The target was TPD1, a protein from flowering plants (Mesangiospermae). Its site combined strands with arginine-rich loops. The sequence used, possibly a single domain of the protein, was: MGFVVKCSKARSICMVSMAFALTVLLDVEDMNRIGKACSKEDIAIYTGEAAPLPSGIPSYAVQIMNKCSNDCSIANIRLHCGWFSSARLINPRLFRRLRYDDCLVNDGRPLPPATAISFQYANTFRYPLTVASLVCL

The binder was a nanobody (VHH) with this starting sequence: EVQLVESGGGVVQPGGSLRLSCAASGFTVSDDGMYWYRQAAGIERELIASIYILGDTDYVDSVKGRFTISRDNSENTMYLQMNSLRAEDTGLYYCATIGMRGEDPELVWGQGTLVTVSS

Here is the predicted structure of the unmutated complex.
Amino acid sequence: MGFVVKCSKARSICMVSMAFALTVLLDVEDMNRIGKACSKEDIAIYTGEAAPLPSGIPSYAVQIMNKCSNDCSIANIRLHCGWFSSARLINPRLFRRLRYDDCLVNDGRPLPPATAISFQYANTFRYPLTVASLVCL
Amino acid sequence: EVQLVESGGGVVQPGGSLRLSCAASGFTVSDDGMYWYRQAAGIERELIASIYILGDTDYVDSVKGRFTISRDNSENTMYLQMNSLRAEDTGLYYCATIGMRGEDPELVWGQGTLVTVSS
């Protein structure tokens, strides 16, 4: 800024810095995303109805798929799952809740491109499962 | 703060053995997957061994059958037992785990321990 000594308290330099910082922040985020071969959009989650338990409790089939087209394996997939619980036992290597709103997919193992895992859960509540975090390999 | 410190590297003859240690602080070694990487001169780091939360393990083909990853929760330490070492195993060995930077997961690394296999 004219550099703004006046902003140096936080304001005038901040205006130039804010524009510059916005550019830098976007560039850093873009470089981080460019340096990673995948994103949350590469994980697709499909939920459909399945046959209820003999007790009448509803069941849902879940498929979690890595649809990455660029040979990226995706590890440490965590989902927002609230207080997820199931009357049907689920193989813990496929899916389990670690803590509130943090469910682990595939025990953290990489899910190769174009592969999926599947499981069923039983609950009167249908959980809106969404990707919380992942690691691109 | 998650911190990892590797140790146990050294110079060994071909066919020899070493055990690397990765001492962890700021988290428990069974809470996340943990990994061993190696880096030979002029080459990018290569993932060579993984141990997952429920204890399953994976290895790259070049070390399968020779290297064993394990952990000891009482010592909060991960290990890499390396047997039948070859000259091509020479390199800097790093342990890693997944930590959080702000809201994003990222790999957290130790500083590395050097393994030299030479006659």
């Amino acid at each position: 800024m004219g550099f703004v000594v006046k902003c140096s308290k936080a304001r005038s330099i901040c205006m130039v810095s804010m524009a510059f910082a916005l550019t830098v922040l976007l560039d850093v985020e873009d470089m981080n995303r460019i340096g990673k071969a995948c994103s949350k959009e590469d994980i697709a989650i499909y939920t459909g109805e399945a046959a209820p338990l003999p007790s009448g409790i509803p069941s849902y089939a879940v498929q979690i798929m890595n649809k990455c087209s660029n040979d990226c394996s995706i590890a440490n997939i965590r989902l927002h799952c609230g207080w997820f619980s199931s009357a049907r036992l689920i193989n813990p290597r496929l899916f389990r809740r670690l803590r509130y709103d943090d469910c682990l997919v595939n025990d953290g193992r990489p899910l190769p491109p174009a592969t999926a895992i599947s499981f069923q859960y039983a609950n009167t509540f249908r959980y809106p499962l969404t990707v919380a975090s992942l690691v691109c390999l | 703060e998650v911190q990892l410190v590797e140790s146990g590297g050294g110079v060994v003859q071909p066919g020899g053995s070493l055990r690397l240690s990765c001492a962890a602080s700021g988290f428990t070694v069974s809470d996340d997957g943990m990994y061993w990487y190696r880096q030979a001169a002029g080459i990018e780091r290569e993932l060579i061994a993984s141990i997952y939360i429920l204890g399953d393990t994976d290895y790259v083909d070049s070390v399968k059958g020779r290297f064993t990853i394990s952990r000891d929760n009482s010592e909060n330490t991960m290990y890499l037992q390396m047997n039948s070492l070859r000259a091509e195993d020479t390199g800097l060995y790093y342990c890693a785990t997944i930590g959080m930077r702000g809201e994003d997961p990222e790999l957290v690394w130790g500083q590395g321990t050097l393994v030299t296999v030479s006659s």

All structures and binding effects were computed rather than measured. Residues were numbered sequentially along each chain, not by an antibody scheme.

In the starting model, binder CDR2 lay against target P92, R93, R96 and the loop from D107 to P110, with salt bridges from binder D56 and D58 to target arginines. In CDR1, D32 paired with target R78, while I98 and P105 of CDR3 together covered target N76, S133 and V135. Each candidate was made from, and compared with, the working design, meaning the best-ranked sequence up to that point.

## Candidate 1: I53D

Binder I53 in CDR2, which only grazed target R96, L104 and D107, was replaced by aspartate. The candidate ranked worse than the starting design and could not be placed reliably on the target. A carboxylate may have been poorly suited to a position beside nonpolar L104 and acidic D107.

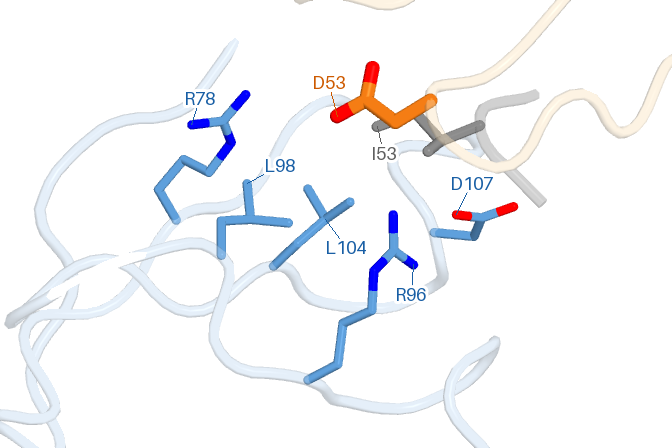
I53D is shown with the old side chain in gray, the new one in orange, and target R78, R96, L98, L104 and D107 in blue. Here and below, any dashes link polar atoms that lie close in one sampled model; the description keeps to bonds found in a majority of the models.

## Candidate 2: I53P

The same isoleucine, in marginal contact with target R96, L104 and D107, was changed to proline. Computed binding went up, and this candidate became the working design. P53 rested against target L104 and D107. Its compact ring probably fitted this surface more closely, and its restricted backbone may have steadied CDR2.

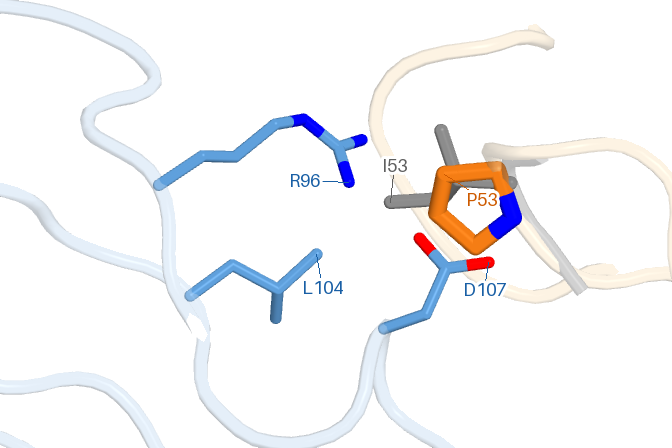
I53P is shown with target R96, L104 and D107.

## Candidate 3: P53W

Tryptophan replaced binder P53, which lay against target L104 and D107. The substitution was predicted to be strongly deleterious, and proline was retained. No dependable binding geometry emerged, possibly because the indole was too large for the space and the backbone constraint was gone.

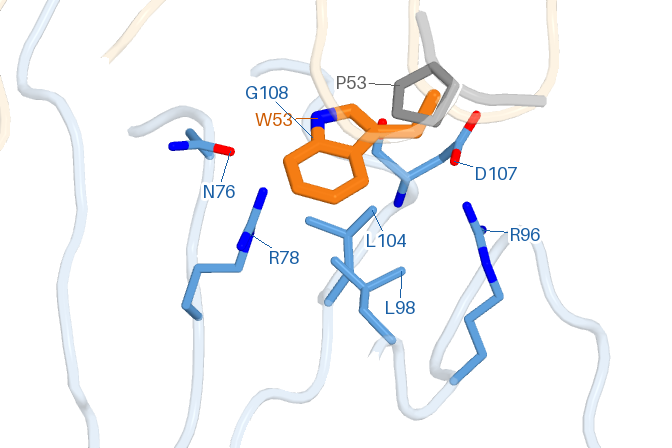
P53W is overlaid on the earlier design's pose, with target residues including R78, R96, L104 and D107.

## Candidate 4: L54G

Binder L54 in CDR2 was changed to glycine. The leucine had contacted target P92, R93, R96 and D107, with backbone hydrogen bonds to R93 and D107. The candidate scored far below the working design, and its placement was uncertain. Glycine can still form backbone hydrogen bonds, so lost side-chain packing or greater loop flexibility was the likelier cause.

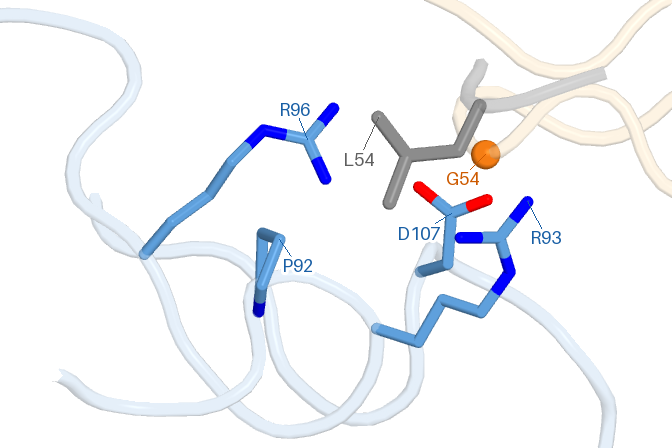
L54G is overlaid on the earlier design's pose, with target P92, R93, R96 and D107.

## Candidate 5: Y52D

Aspartate was substituted for binder Y52, a CDR2 residue lying along target G108, R109 and P110. Computed binding went down sharply, and the complex could not be modelled with confidence. Although aspartate could in principle pair with R109, it probably could not replace the broad contact of an aromatic ring with this loop.

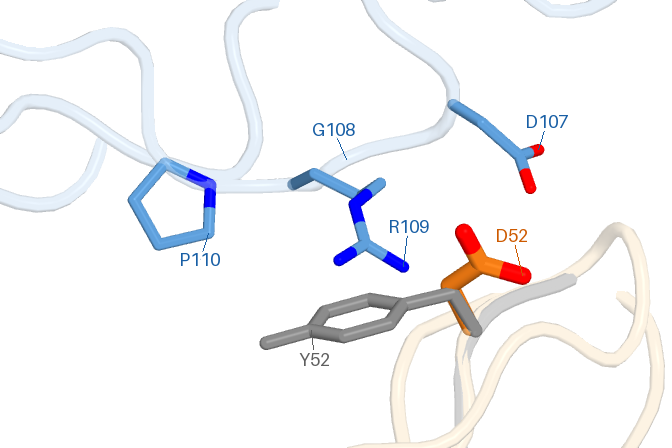
Y52D is superimposed on the earlier design's pose, with target D107, G108, R109 and P110.

## Candidate 6: D56W

Binder D56 in CDR2, which formed salt bridges with target R93 and R109 while lying near the like-charged D107, was changed to tryptophan. The candidate ranked far worse and had no well-defined position on the target. The substitution removed the charge needed for both bridges, and its bulk may also have crowded the arginines.

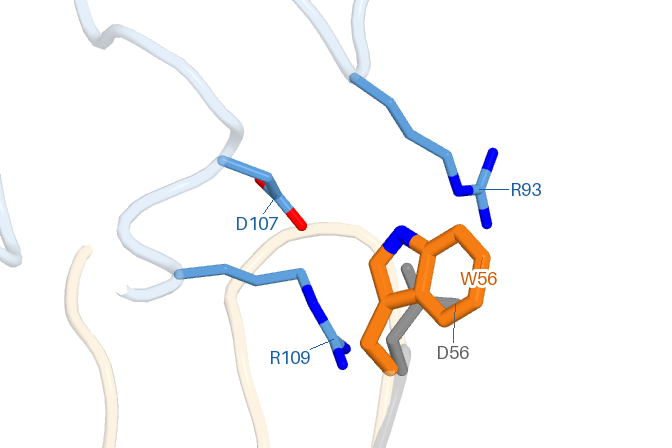
D56W is overlaid on the earlier design's pose, with target R93, D107 and R109.

## Candidate 7: Y52V

Valine took the place of binder Y52, which covered target G108, R109 and P110. The change was predicted to be strongly deleterious, and no reliable complex was obtained. Hydrophobicity alone appeared insufficient here, perhaps because a short, branched side chain could not span the loop as a flat ring did.

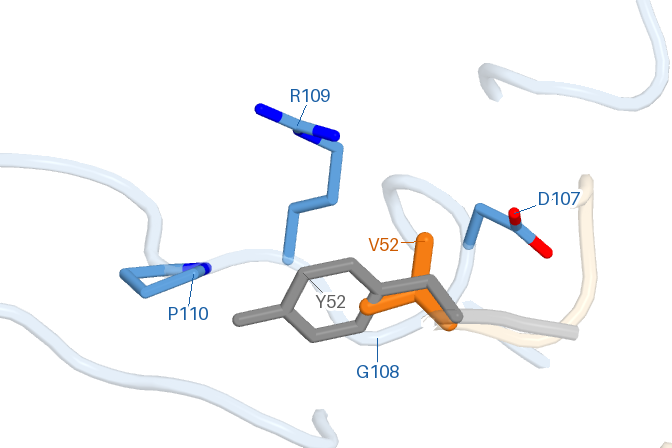
Y52V is superimposed on the earlier design's pose, with target D107, G108, R109 and P110.

## Candidate 8: L54N

Binder L54, nestled among target P92, R93, R96 and D107, was replaced by asparagine. Computed binding fell steeply, leaving the binding geometry unresolved. Asparagine is close to leucine in size but polar. Together with L54G, this suggested a need for nonpolar bulk against the target proline and the aliphatic parts of the arginines.

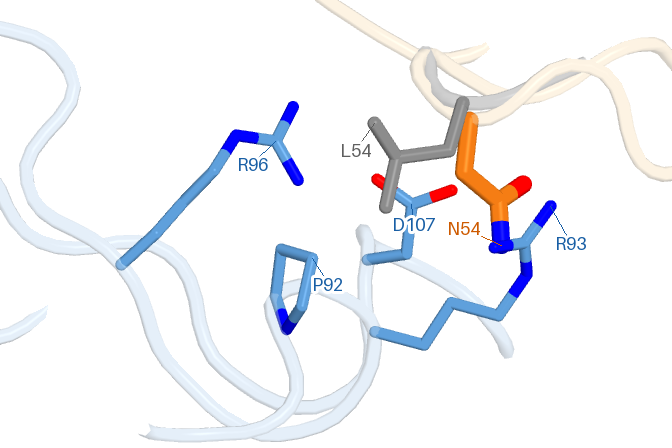
L54N is overlaid on the earlier design's pose, with target P92, R93, R96 and D107.

## Candidate 9: D56I

Isoleucine replaced binder D56, the charged partner of target R93 and R109. The candidate scored below the working design. I56 touched target R93, D107 and R109, but both salt bridges were lost, as was the backbone hydrogen bond between binder L54 and target R93. Isoleucine seemed easier to accommodate than tryptophan, yet neither its packing nor relief of the repulsion with D107 appeared to make up for the ion pairs.

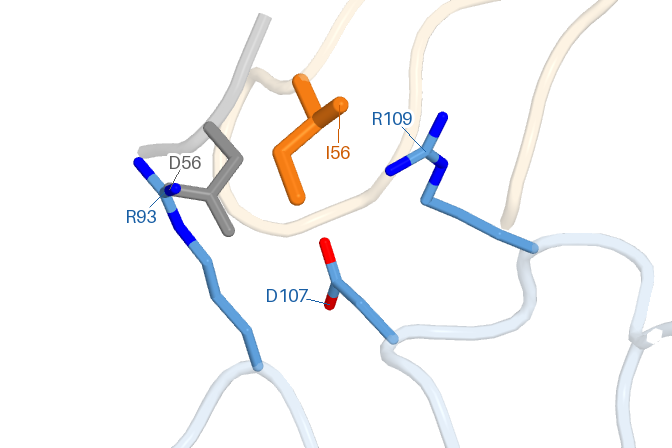
D56I is shown with target R93, D107 and R109.

## Candidate 10: Y52K

Binder Y52, in contact with target G108, R109 and P110, was changed to lysine. This candidate ranked far worse, and its model was too uncertain to assign contacts. The flexible chain lacked the flat face of tyrosine and may also have been repelled by target R109.

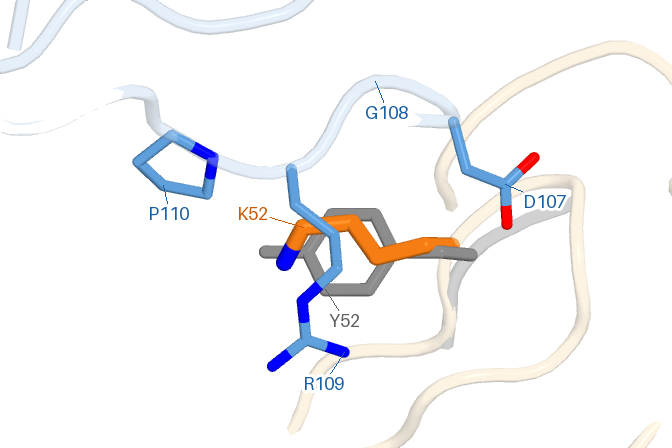
Y52K is superimposed on the earlier design's pose, with target D107, G108, R109 and P110.

## Candidate 11: P53K

Lysine was introduced at binder P53, which had touched target L104 and D107. Computed binding went down. K53 lay against target L98 and L104 and brought its positive charge close to target R78, with no salt bridge to D107. Repulsion and the loss of proline's rigidity probably outweighed the new packing.

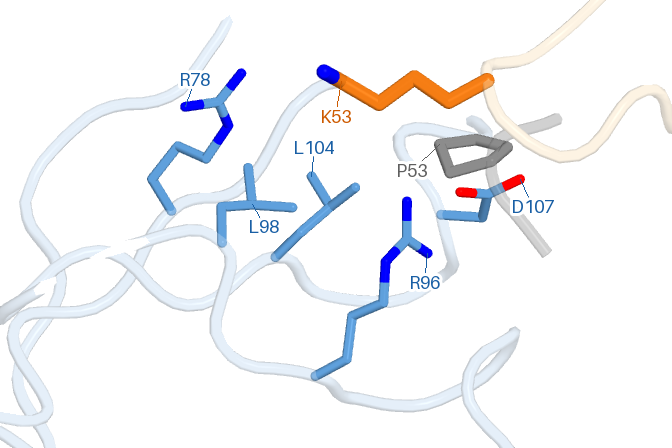
P53K is shown with target R78, R96, L98, L104 and D107.

## Candidate 12: Y52R

Arginine replaced binder Y52 over target G108, R109 and P110. The candidate scored far below the working design and could not be positioned with confidence. Even the planar guanidinium group did not stand in for the ring. Because acidic, aliphatic and basic replacements all fared poorly, loss of tyrosine's packing was a likelier common cause than charge.

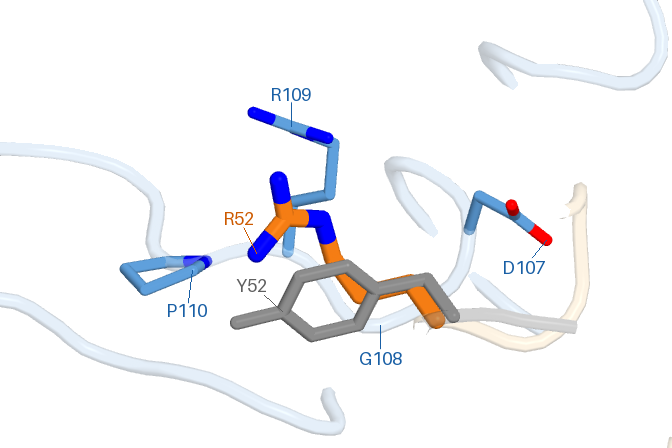
Y52R is overlaid on the earlier design's pose, with target D107, G108, R109 and P110.

## Candidate 13: P53E

Binder P53, adjoining target L104 and D107, was changed to glutamate. The substitution was predicted to be strongly deleterious and gave no trustworthy arrangement of the two chains. As with aspartate at this position, an acid near D107 was probably unfavorable, and here the proline constraint was lost as well.

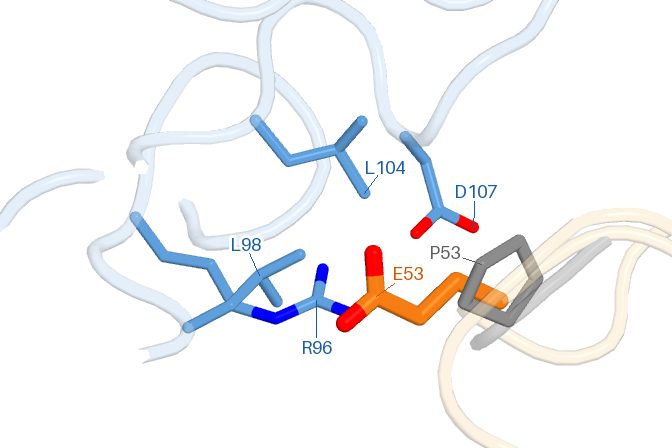
P53E is superimposed on the earlier design's pose, with target R96, L98, L104 and D107.

## Candidate 14: I98T

Binder I98 in CDR3, which rested on target N76 and V135, was replaced by threonine. Computed binding went up sharply, and the candidate, carrying I53P/I98T, became the working design.

T98 kept both contacts and added a backbone hydrogen bond to target N76. The nanobody shifted, bringing binder L107 against target L137 and giving up the backbone hydrogen bond between binder L54 and target R93. Threonine is β-branched like isoleucine but smaller and more polar, which may have let CDR3 settle closer to N76 while still covering V135. The gain could therefore have reflected the rearranged interface as well as the new bond.

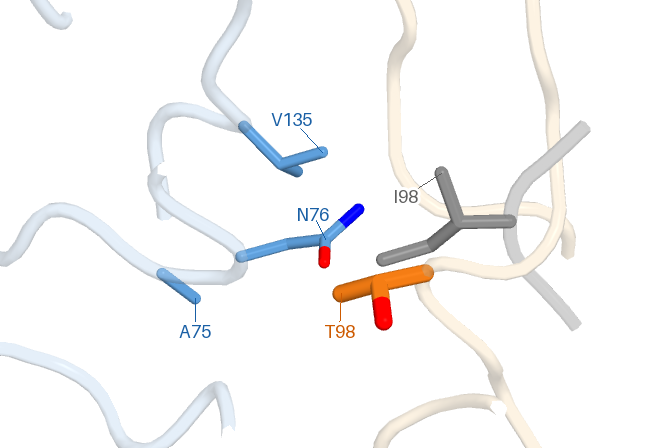
I98T is shown with target A75, N76 and V135.

## Candidate 15: T98H

Histidine replaced binder T98, which contacted target N76 and V135 and had a backbone hydrogen bond to N76. The candidate ranked far worse, and threonine was retained. H98 still touched and hydrogen-bonded to N76 but no longer contacted V135. The nanobody moved, losing the salt bridge from binder D58 to target R109 and the contact of binder L107 with target L137. A hydrogen bond to N76 thus seemed insufficient when a larger ring displaced the surrounding interface.

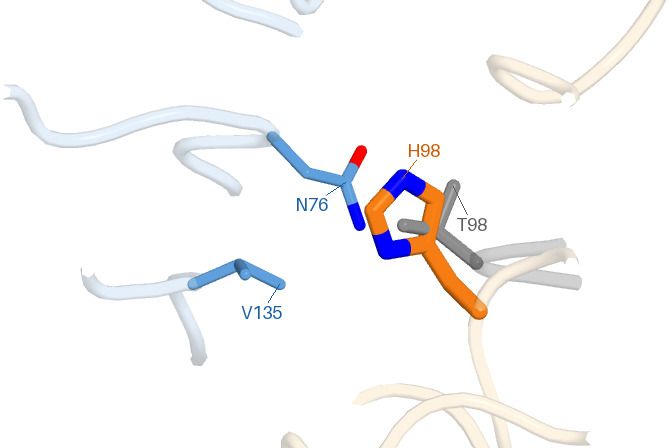
T98H is shown with target N76 and V135, with the old binder laid onto the new pose.

## Final design and target preferences

The best design carried I53P/I98T and ranked far better than the start. Its sequence was: EVQLVESGGGVVQPGGSLRLSCAASGFTVSDDGMYWYRQAAGIERELIASIYPLGDTDYVDSVKGRFTISRDNSENTMYLQMNSLRAEDTGLYYCATTGMRGEDPELVWGQGTLVTVSS

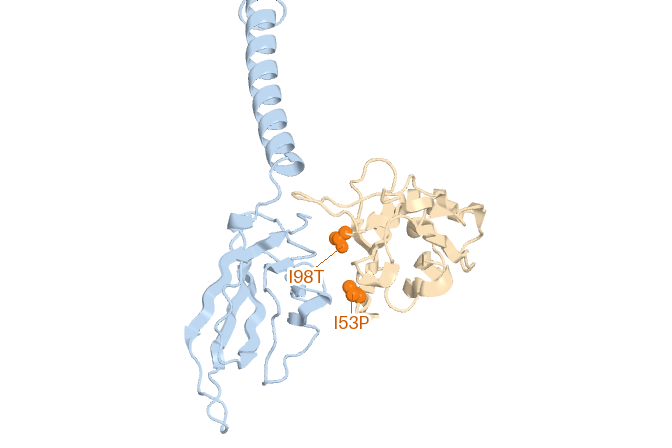
The whole final complex is shown with the target in pale blue, the binder in pale orange, and side chains that differ from the start as orange spheres.

The final interface was predicted with confidence. In it, binder P53 packed only against target D107, framework E44 formed a salt bridge with target R33, and CDR3 R101 lay near the like-charged target R78. Binder E44 and R101 were not varied, so their contributions remained unknown. The same held for binder D32 and D58, paired with target R78 and R109, and for binder P105 and L107, which together covered target S133, V135 and L137.

Overall, the predictions favored a binder that gripped the target loops through CDR2, with tyrosine at position 52 along target G108 to P110, leucine at 54 against target P92 and the nearby arginines, and aspartate at 56 bridging target R93 and R109. They also favored compact residues at two other binder positions: a rigid proline at 53, and a threonine at 98 that allowed a backbone hydrogen bond to target N76 while keeping contact with V135. They disfavored charged or small aliphatic side chains at 52, charged or very bulky ones at 53, glycine or a polar amide at 54, hydrophobic replacements for the acid at 56, and larger side chains at 98.